The target is integrase, with the sequence: MSNISKHYATNKALPEHKRNQVIQSWYEPALRTLSKILAVKEANLRKINRDIKNAAVSRDEFIDALLTDHRTLRHDHASEIITSLYRAGKIRFLGRFIQMNEQGGEV

The starting design is a 66-residue minibinder: SNMTPEEMREKIKELIKKVREALKKLPLSKKKRKDARLALSEAIKEENLEFAITMLNITINELEEQ

The predicted pose of the binder on its target:
């Protein structure tokens, strides 16, 4: 039985490498949330015959979706996850807009 | 990707005008108006022409969203 997910006080006191491991564990669930909300944007663009390559969400939309889908997340953790996804090359920023990285990681 | 840089600069001029016209004409919330002005400013400053076009298209789509 493990209390690893219980990190309210310990998360803020954790060494940086352990905090990074916790954040990285969120990549797959966060990208699933992002794919879902981008799919809604794509569907709306299809309805009006617009290029679905322009589907994007704001940072606020992504945070809100993360908090809705993952009730254990707090706003500051969701914000850190988004920044970490960007630094890892999983998403791209076009100013205030977020998209999946078209080329993905390095190949 | 099928446009020359000159064609992209002309497209960007067209899209900027379209955003500005939408900002004048559409009944927008205070938040939507502020967000679109910020997005427009970021697109104008963007050095990657394809990114700027994408940012402007996203902005237009969001302004025209119900």
């Amino acid at each position: 039985m493990s209390n690893i997910s219980k990190h309210y006080a310990t998360n803020k006191a954790l060494p940086e490498h352990k905090r990074n491991q916790v954040i990285q564990s969120w990549y797959e669930p966060a990208l699933r949330t992002l794919s879902k909300i981008l799919a809604v944007k794509e569907a709306n663009l299809r309805k009006i015959n617009r290029d679905i390559k322009n589907a994007a969400v704001s940072r606020d939309e992504f945070i809100d979706a993360l908090l809705t889908d993952h009730r254990t997340l707090r706003h500051d953790h969701a914000s850190e996850i988004i920044t970490s996804l960007y630094r890892a090359g999983k998403i791209r920023f076009l100013g205030r807009f977020i998209q999946m990285n078209e080329q993905g990681g390095e190949v | 990707s099928n446009m020359t840089p000159e064609e992209m600069r002309e497209k960007i001029k067209e899209l900027i005008k379209k955003v500005r016209e939408a900002l004048k004409k559409l009944p927008l919330s205070k938040k939507k108006r502020k967000d679109a002005r910020l997005a427009l400013s970021e697109a104008i400053k963007e050095e990657n022409l394809e990114f700027a076009i994408t940012m402007l298209n996203i902005t237009i789509n969001e302004l025209e969203e119900q």

All structures and changes in binding described here come from computation, not from experiment.

The first mutant, p.Asn61His, ranks worse than the starting design. Asn61, on the binder's third helix, rests against target Leu45 and hydrogen bonds to target Arg50. Histidine touches both, as well as target Asn54, but forms no such bond, which suggests that the wider contact does not make up for a well-placed polar group.

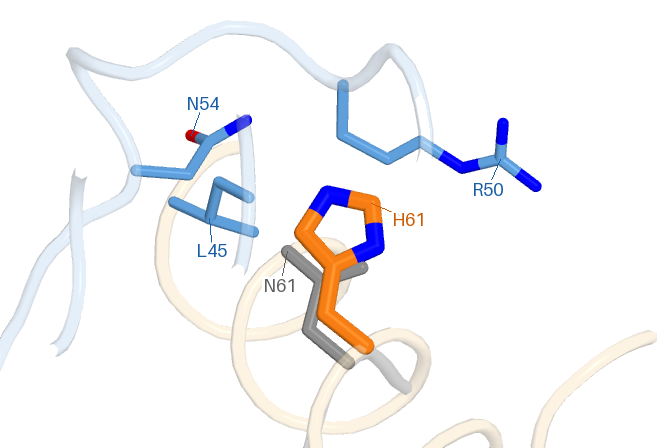
The p.Asn61His site, with the old side chain in gray, the new one in orange, and target Leu45, Arg50 and Asn54 in blue. Here and below, any dashes link polar atoms that lie close in one sampled model; a bond that most other predictions lack is treated as absent in the text.

On the same helix, p.Ile58Leu ranks far worse. Ile58 nestles against target Asn54, Ala56 and Phe97, whereas the leucine mutant cannot be placed reliably on the target. The two side chains are equal in size and similarly hydrophobic, so the shape of isoleucine is probably what matters.

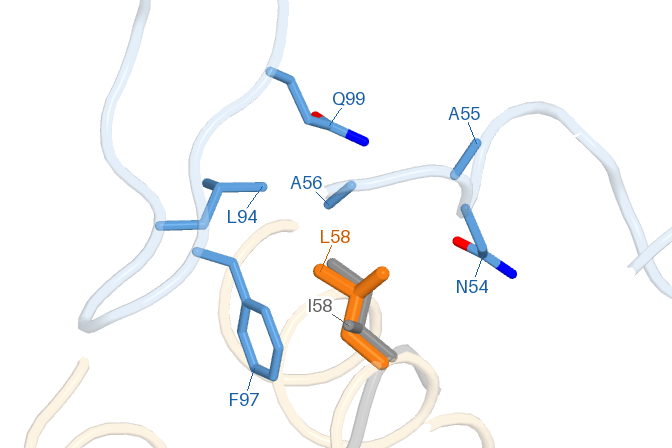
The p.Ile58Leu site among target Asn54, Ala55, Ala56, Leu94, Phe97 and Gln99.

With p.Asp35Gln, on the second helix, the ranking hardly moves. Asp35 lies against target Arg96 and forms a salt bridge with it, while the neutral glutamine only grazes that residue. This charge pair appears dispensable, and the starting design remains the running best.

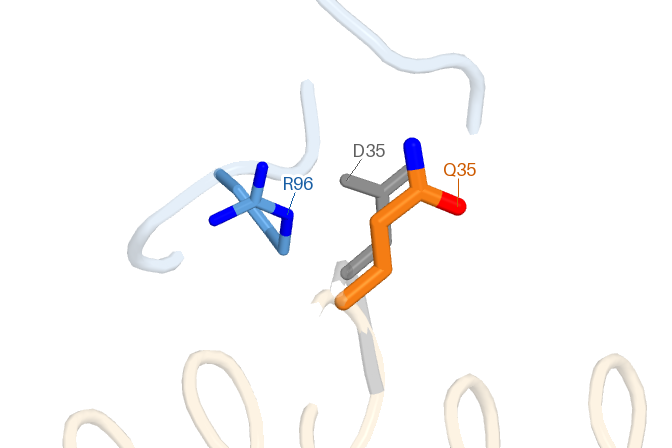
The p.Asp35Gln site beside target Arg96.

The mutant p.Glu42Asp ranks far better and becomes the running best. On the second helix, Glu42 contacts target loop residues Gly95 and Arg96 and hydrogen bonds to the Arg96 backbone. The shorter aspartate keeps that bond and the Gly95 contact, and trades packing against Arg96 for a salt bridge. Elsewhere, binder Glu62 gains a salt bridge to target Lys41. Either pairing may contribute, so the gain need not reflect a local preference for aspartate.

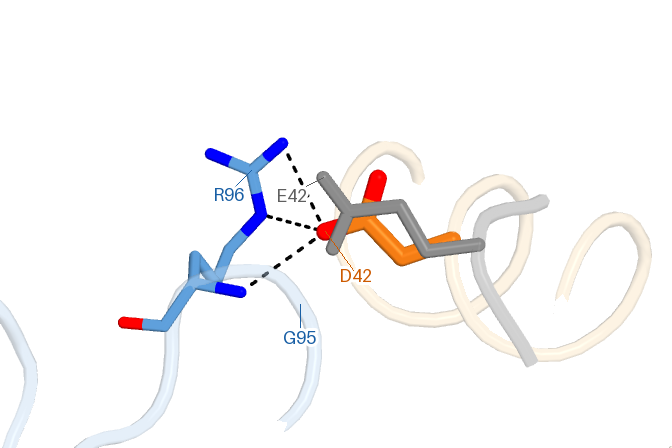
The p.Glu42Asp site with target Gly95 and Arg96.

Introducing p.Met55Val into the third helix gives a design that ranks far worse than the running best. Both methionine and valine touch target Leu94, so the contacts do not explain the drop. Valine may simply be too short to fill the space well.

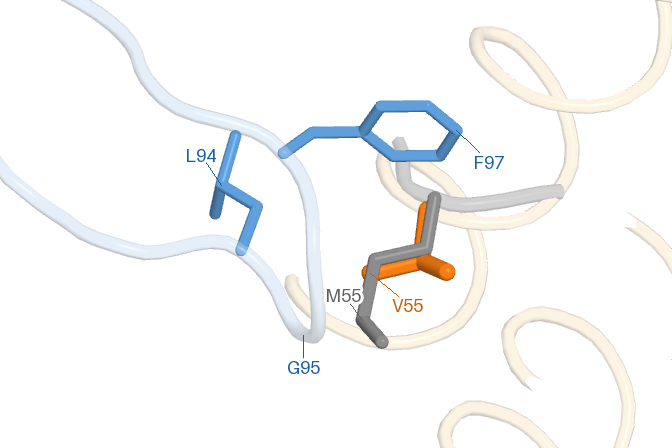
The p.Met55Val site near target Leu94, Gly95 and Phe97.

The p.Asp42Ala mutant ranks far worse. Alanine lacks the carboxylate with which Asp42 engages the backbone and side chain of target Arg96, and no dependable model of the complex emerges. A polar anchor on this target loop seems to help position the binder.

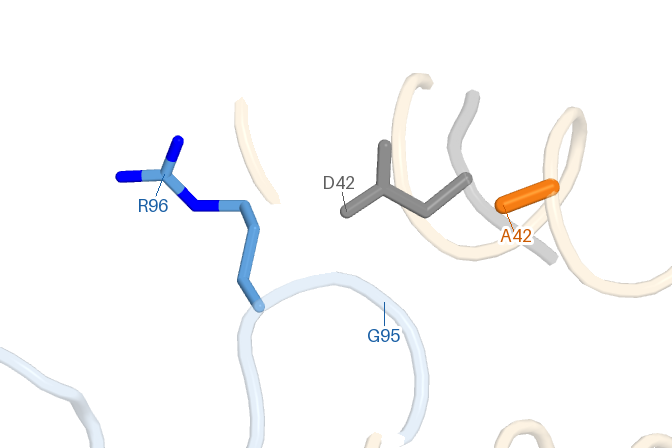
The p.Asp42Ala site next to target Gly95 and Arg96.

Mutation p.Thr59Glu, on the third helix, ranks far worse. Thr59 only brushes target Phe97, whereas glutamate forms a salt bridge with target Arg96. Binder Asp35 also gains packing and a salt bridge there, and binder Met55 reaches target Gly95. However, binder Leu38 and Ala39 lose contact with target Arg96 and Phe97, respectively, and binder Asp42 loses its hydrogen bond to the Arg96 backbone. The added charge plausibly draws the arginine out of a more favorable arrangement.

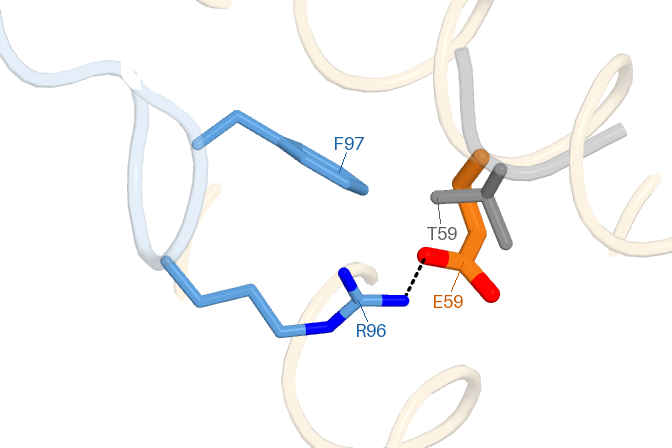
The p.Thr59Glu site with target Arg96 and Phe97.

In the loop at the binder's C-terminus, p.Glu65Val ranks better and is carried forward with p.Glu42Asp. Glu65 scarcely reaches target Asn44, but valine settles against both Asn44 and Ile48 on a target helix, and binder Asn61 gains packing against target Arg50. A compact nonpolar side chain probably suits the surface of Ile48 better than a carboxylate does.

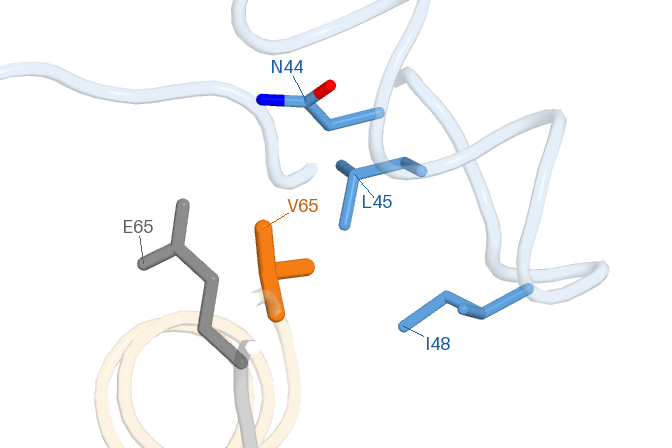
The p.Glu65Val site beside target Asn44, Leu45 and Ile48.

Against this new running best, p.Asp42Asn ranks worse. Here Asp42 touches target Gly95 and hydrogen bonds to the backbone of target Arg96, although its salt bridge is no longer seen. Asparagine is almost the same size, yet it loses the bond and only skims both residues. The likely reason is that a neutral amide accepts hydrogen bonds less strongly than a carboxylate.

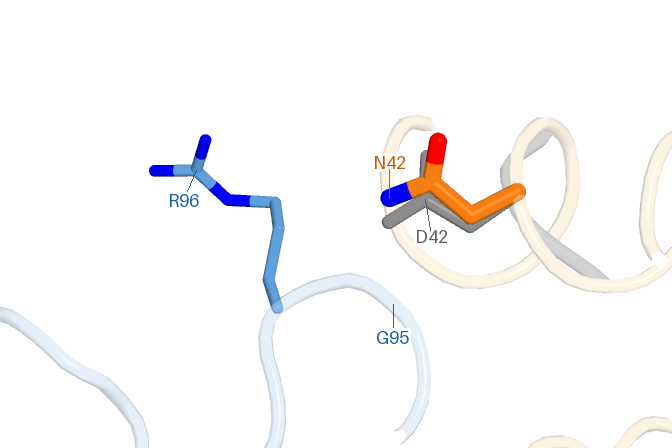
The p.Asp42Asn site with target Gly95 and Arg96.

The substitution p.Glu62Pro ranks far worse. Glu62 pairs with target Lys41, despite lying near the like charge of target Glu61, and the proline mutant has no trustworthy bound position. Proline removes the charge and cannot donate a backbone hydrogen bond, so it may also distort the third helix.

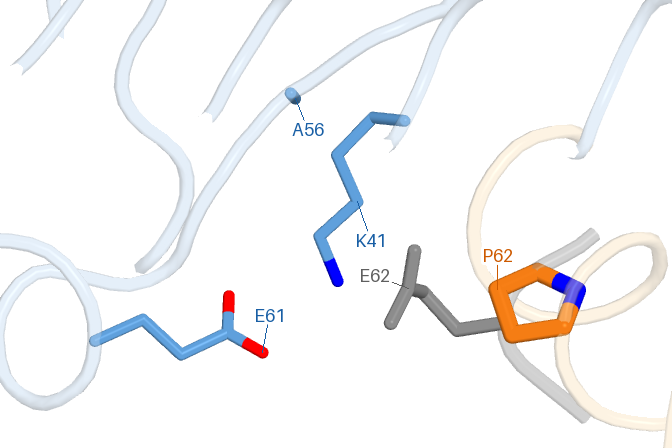
The p.Glu62Pro mutant laid onto the earlier design's pose, with target Lys41, Ala56 and Glu61.

With p.Ile58Glu, the design ranks far worse. The fit of Ile58 against target Asn54, Ala56 and Phe97 gives way to an uncertain placement of the whole binder. Glutamate lacks the shape of isoleucine, and burying its charge on this largely nonpolar patch would probably add a further cost.

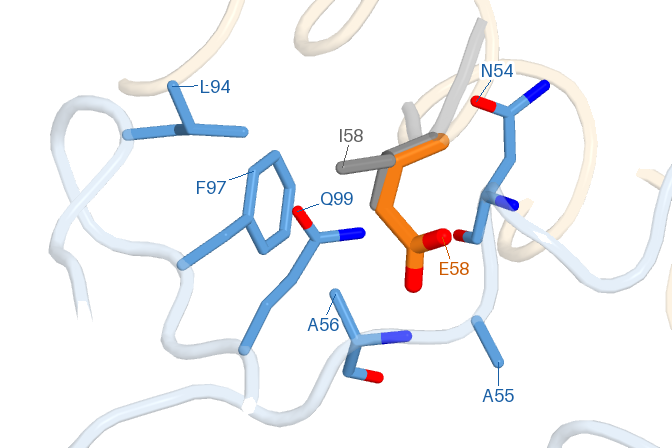
The p.Ile58Glu mutant laid onto the earlier design's pose, with target Asn54, Ala55, Ala56, Leu94, Phe97 and Gln99.

On the first helix, p.Lys24Ala leaves the ranking essentially unchanged and is not retained. Neither lysine nor alanine makes a lasting contact with the target, as expected of a position outside the interface.

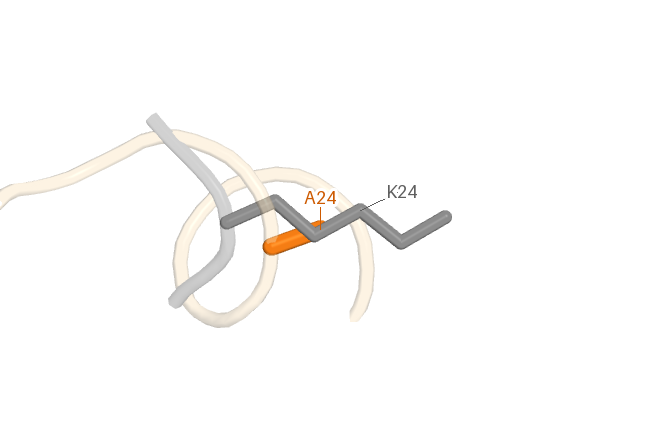
The p.Lys24Ala site, with no target residue close enough to be drawn.

The p.Met55Ile mutant ranks about level with the running best, so methionine stays. Isoleucine preserves the contact with target Leu94 and adds one with target Phe97, to no evident benefit. Since isoleucine is β-branched like valine, the earlier loss with valine more likely reflects size than branching.

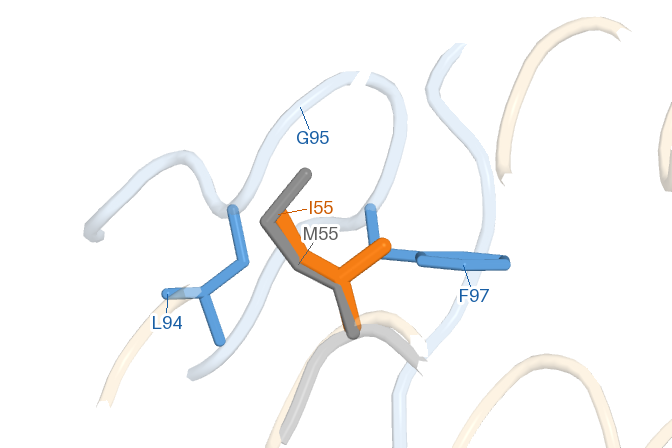
The p.Met55Ile site near target Leu94, Gly95 and Phe97.

Reversing a charge on the third helix with p.Glu50Lys makes no appreciable difference to the ranking, and the running best stands. Neither side chain engages the target consistently, which probably explains why either charge is tolerated.

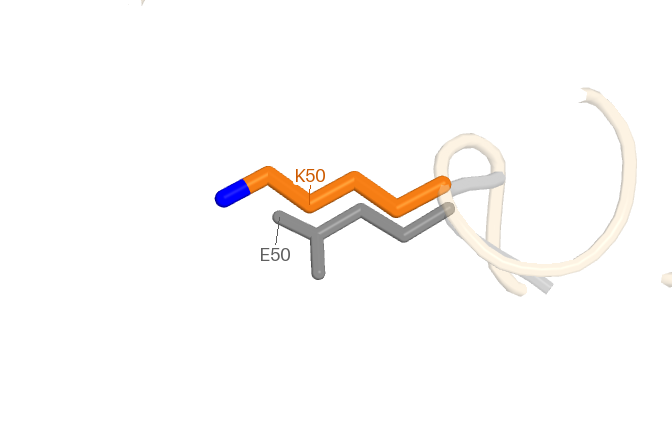
The p.Glu50Lys site, with no target residue near enough to show.

The mutant p.Glu62Phe ranks worse. Phenylalanine escapes the nearby charge of target Glu61 and leans on target Phe97, but gives up the salt bridge to target Lys41. Binder Asn57 now meets target Asn54, while binder Asn61 and Val65 lose their packing against target Arg50 and Asn44, respectively. The lost charge pair and the shifted neighbors together seem to outweigh the aromatic contact.

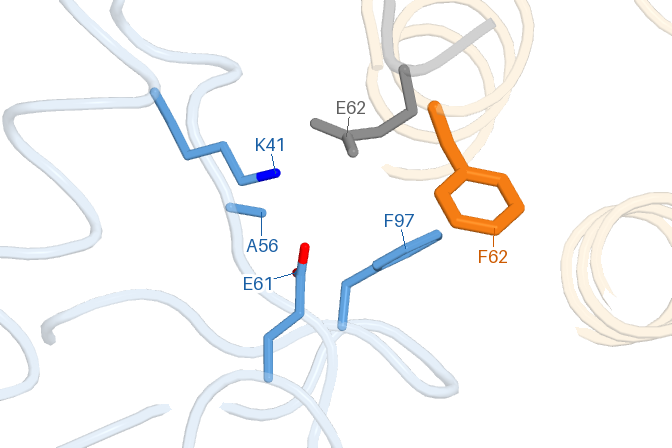
The p.Glu62Phe site among target Lys41, Ala56, Glu61 and Phe97.

For p.Met55Gln, the ranking is about the same, and the mutation is not kept. Glutamine lies against target Leu94 as methionine does. Being polar but similar in length, it supports the inference that sufficient size matters more here than strict hydrophobicity.

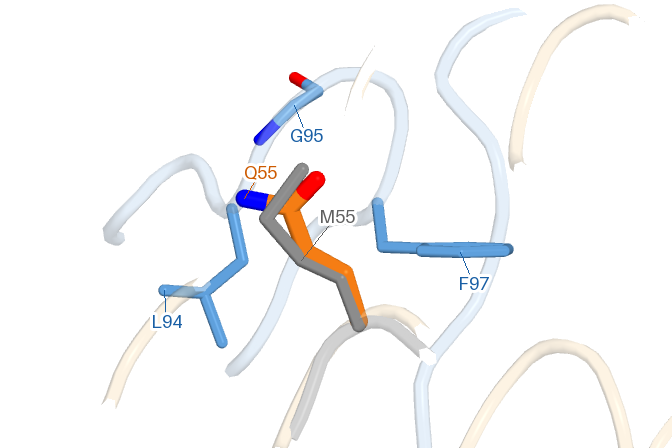
The p.Met55Gln site with target Leu94, Gly95 and Phe97.

On the second helix, p.Ala39Trp ranks roughly on a par with the running best and is set aside. Alanine and tryptophan both contact target Arg96 and Phe97. The position apparently has room for a large ring, though the extra bulk reaches no new partner.

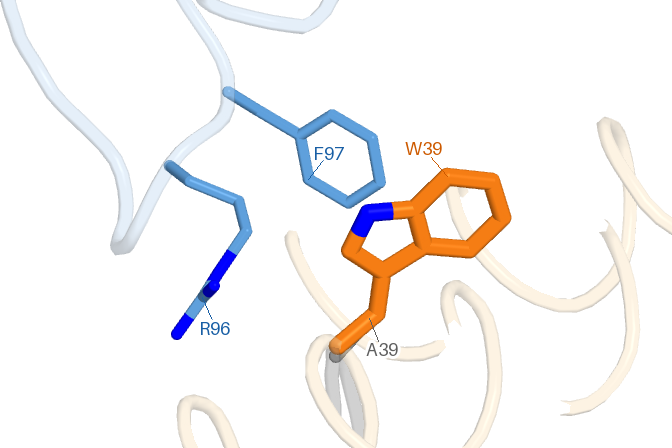
The p.Ala39Trp site beside target Arg96 and Phe97.

The reversion p.Asp42Glu ranks about the same, so aspartate stays. Glutamate keeps the contact with target Gly95 and the hydrogen bond to the backbone of target Arg96. It also packs against that arginine, with which binder Asp35 regains a salt bridge. The contacts do not explain why the opposite exchange mattered so much earlier, but its effect may depend on the rest of the binder, which now includes Val65.

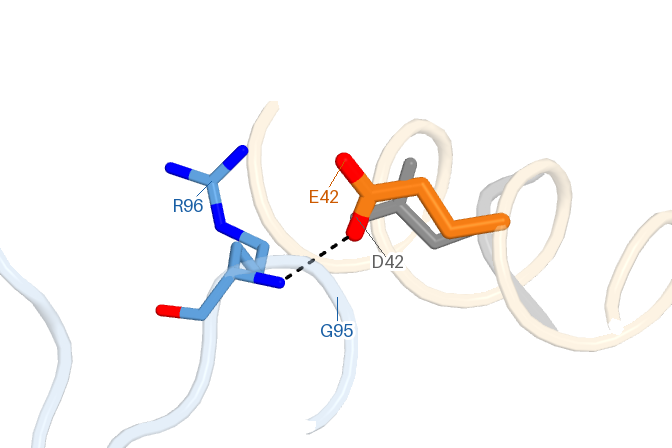
The p.Asp42Glu site next to target Gly95 and Arg96.

The best design overall carries p.Glu42Asp and p.Glu65Val. It ranks far better than the starting design, and its interface is predicted with confidence. Its sequence is: SNMTPEEMREKIKELIKKVREALKKLPLSKKKRKDARLALSDAIKEENLEFAITMLNITINELEVQ

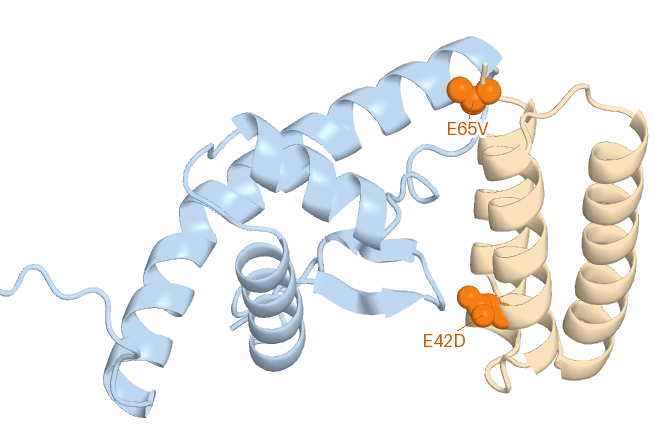
The whole final complex, with the target in pale blue, the binder in pale orange, and the side chains introduced by p.Glu42Asp and p.Glu65Val as orange spheres.

Against this target, the predictions favor a binder whose second helix holds the target's Gly95–Arg96 loop. Binder position 42 calls for a carboxylate that hydrogen bonds to the Arg96 backbone: aspartate and glutamate serve comparably in the final design, whereas asparagine and especially alanine rank worse. Nearby, binder Leu38 and Ala39 pack against Arg96, with Ala39 also meeting target Phe97 and tolerating replacement by tryptophan.

On the binder's third helix, the predictions favor isoleucine at position 58, fitted against target Asn54, Ala56 and Phe97. Binder Phe51, Thr54 and Met55 cover target Leu94, and position 55 appears to need something larger than valine. Binder Asn61 and Glu64 supply polar partners for target Arg50, and binder Glu62 does so for target Lys41. Just beyond the helix, a small hydrophobic residue, Val65, suits target Asn44 and Ile48. The roles of binder positions 38, 51, 54 and 64 rest on modelled contacts alone, since none is mutated.

The predictions disfavor leucine or glutamate at binder position 58, histidine at 61, proline or phenylalanine at 62, and glutamate at 59. More generally, they argue against gaining a contact or salt bridge at the expense of the hydrogen bonds and packing already in place.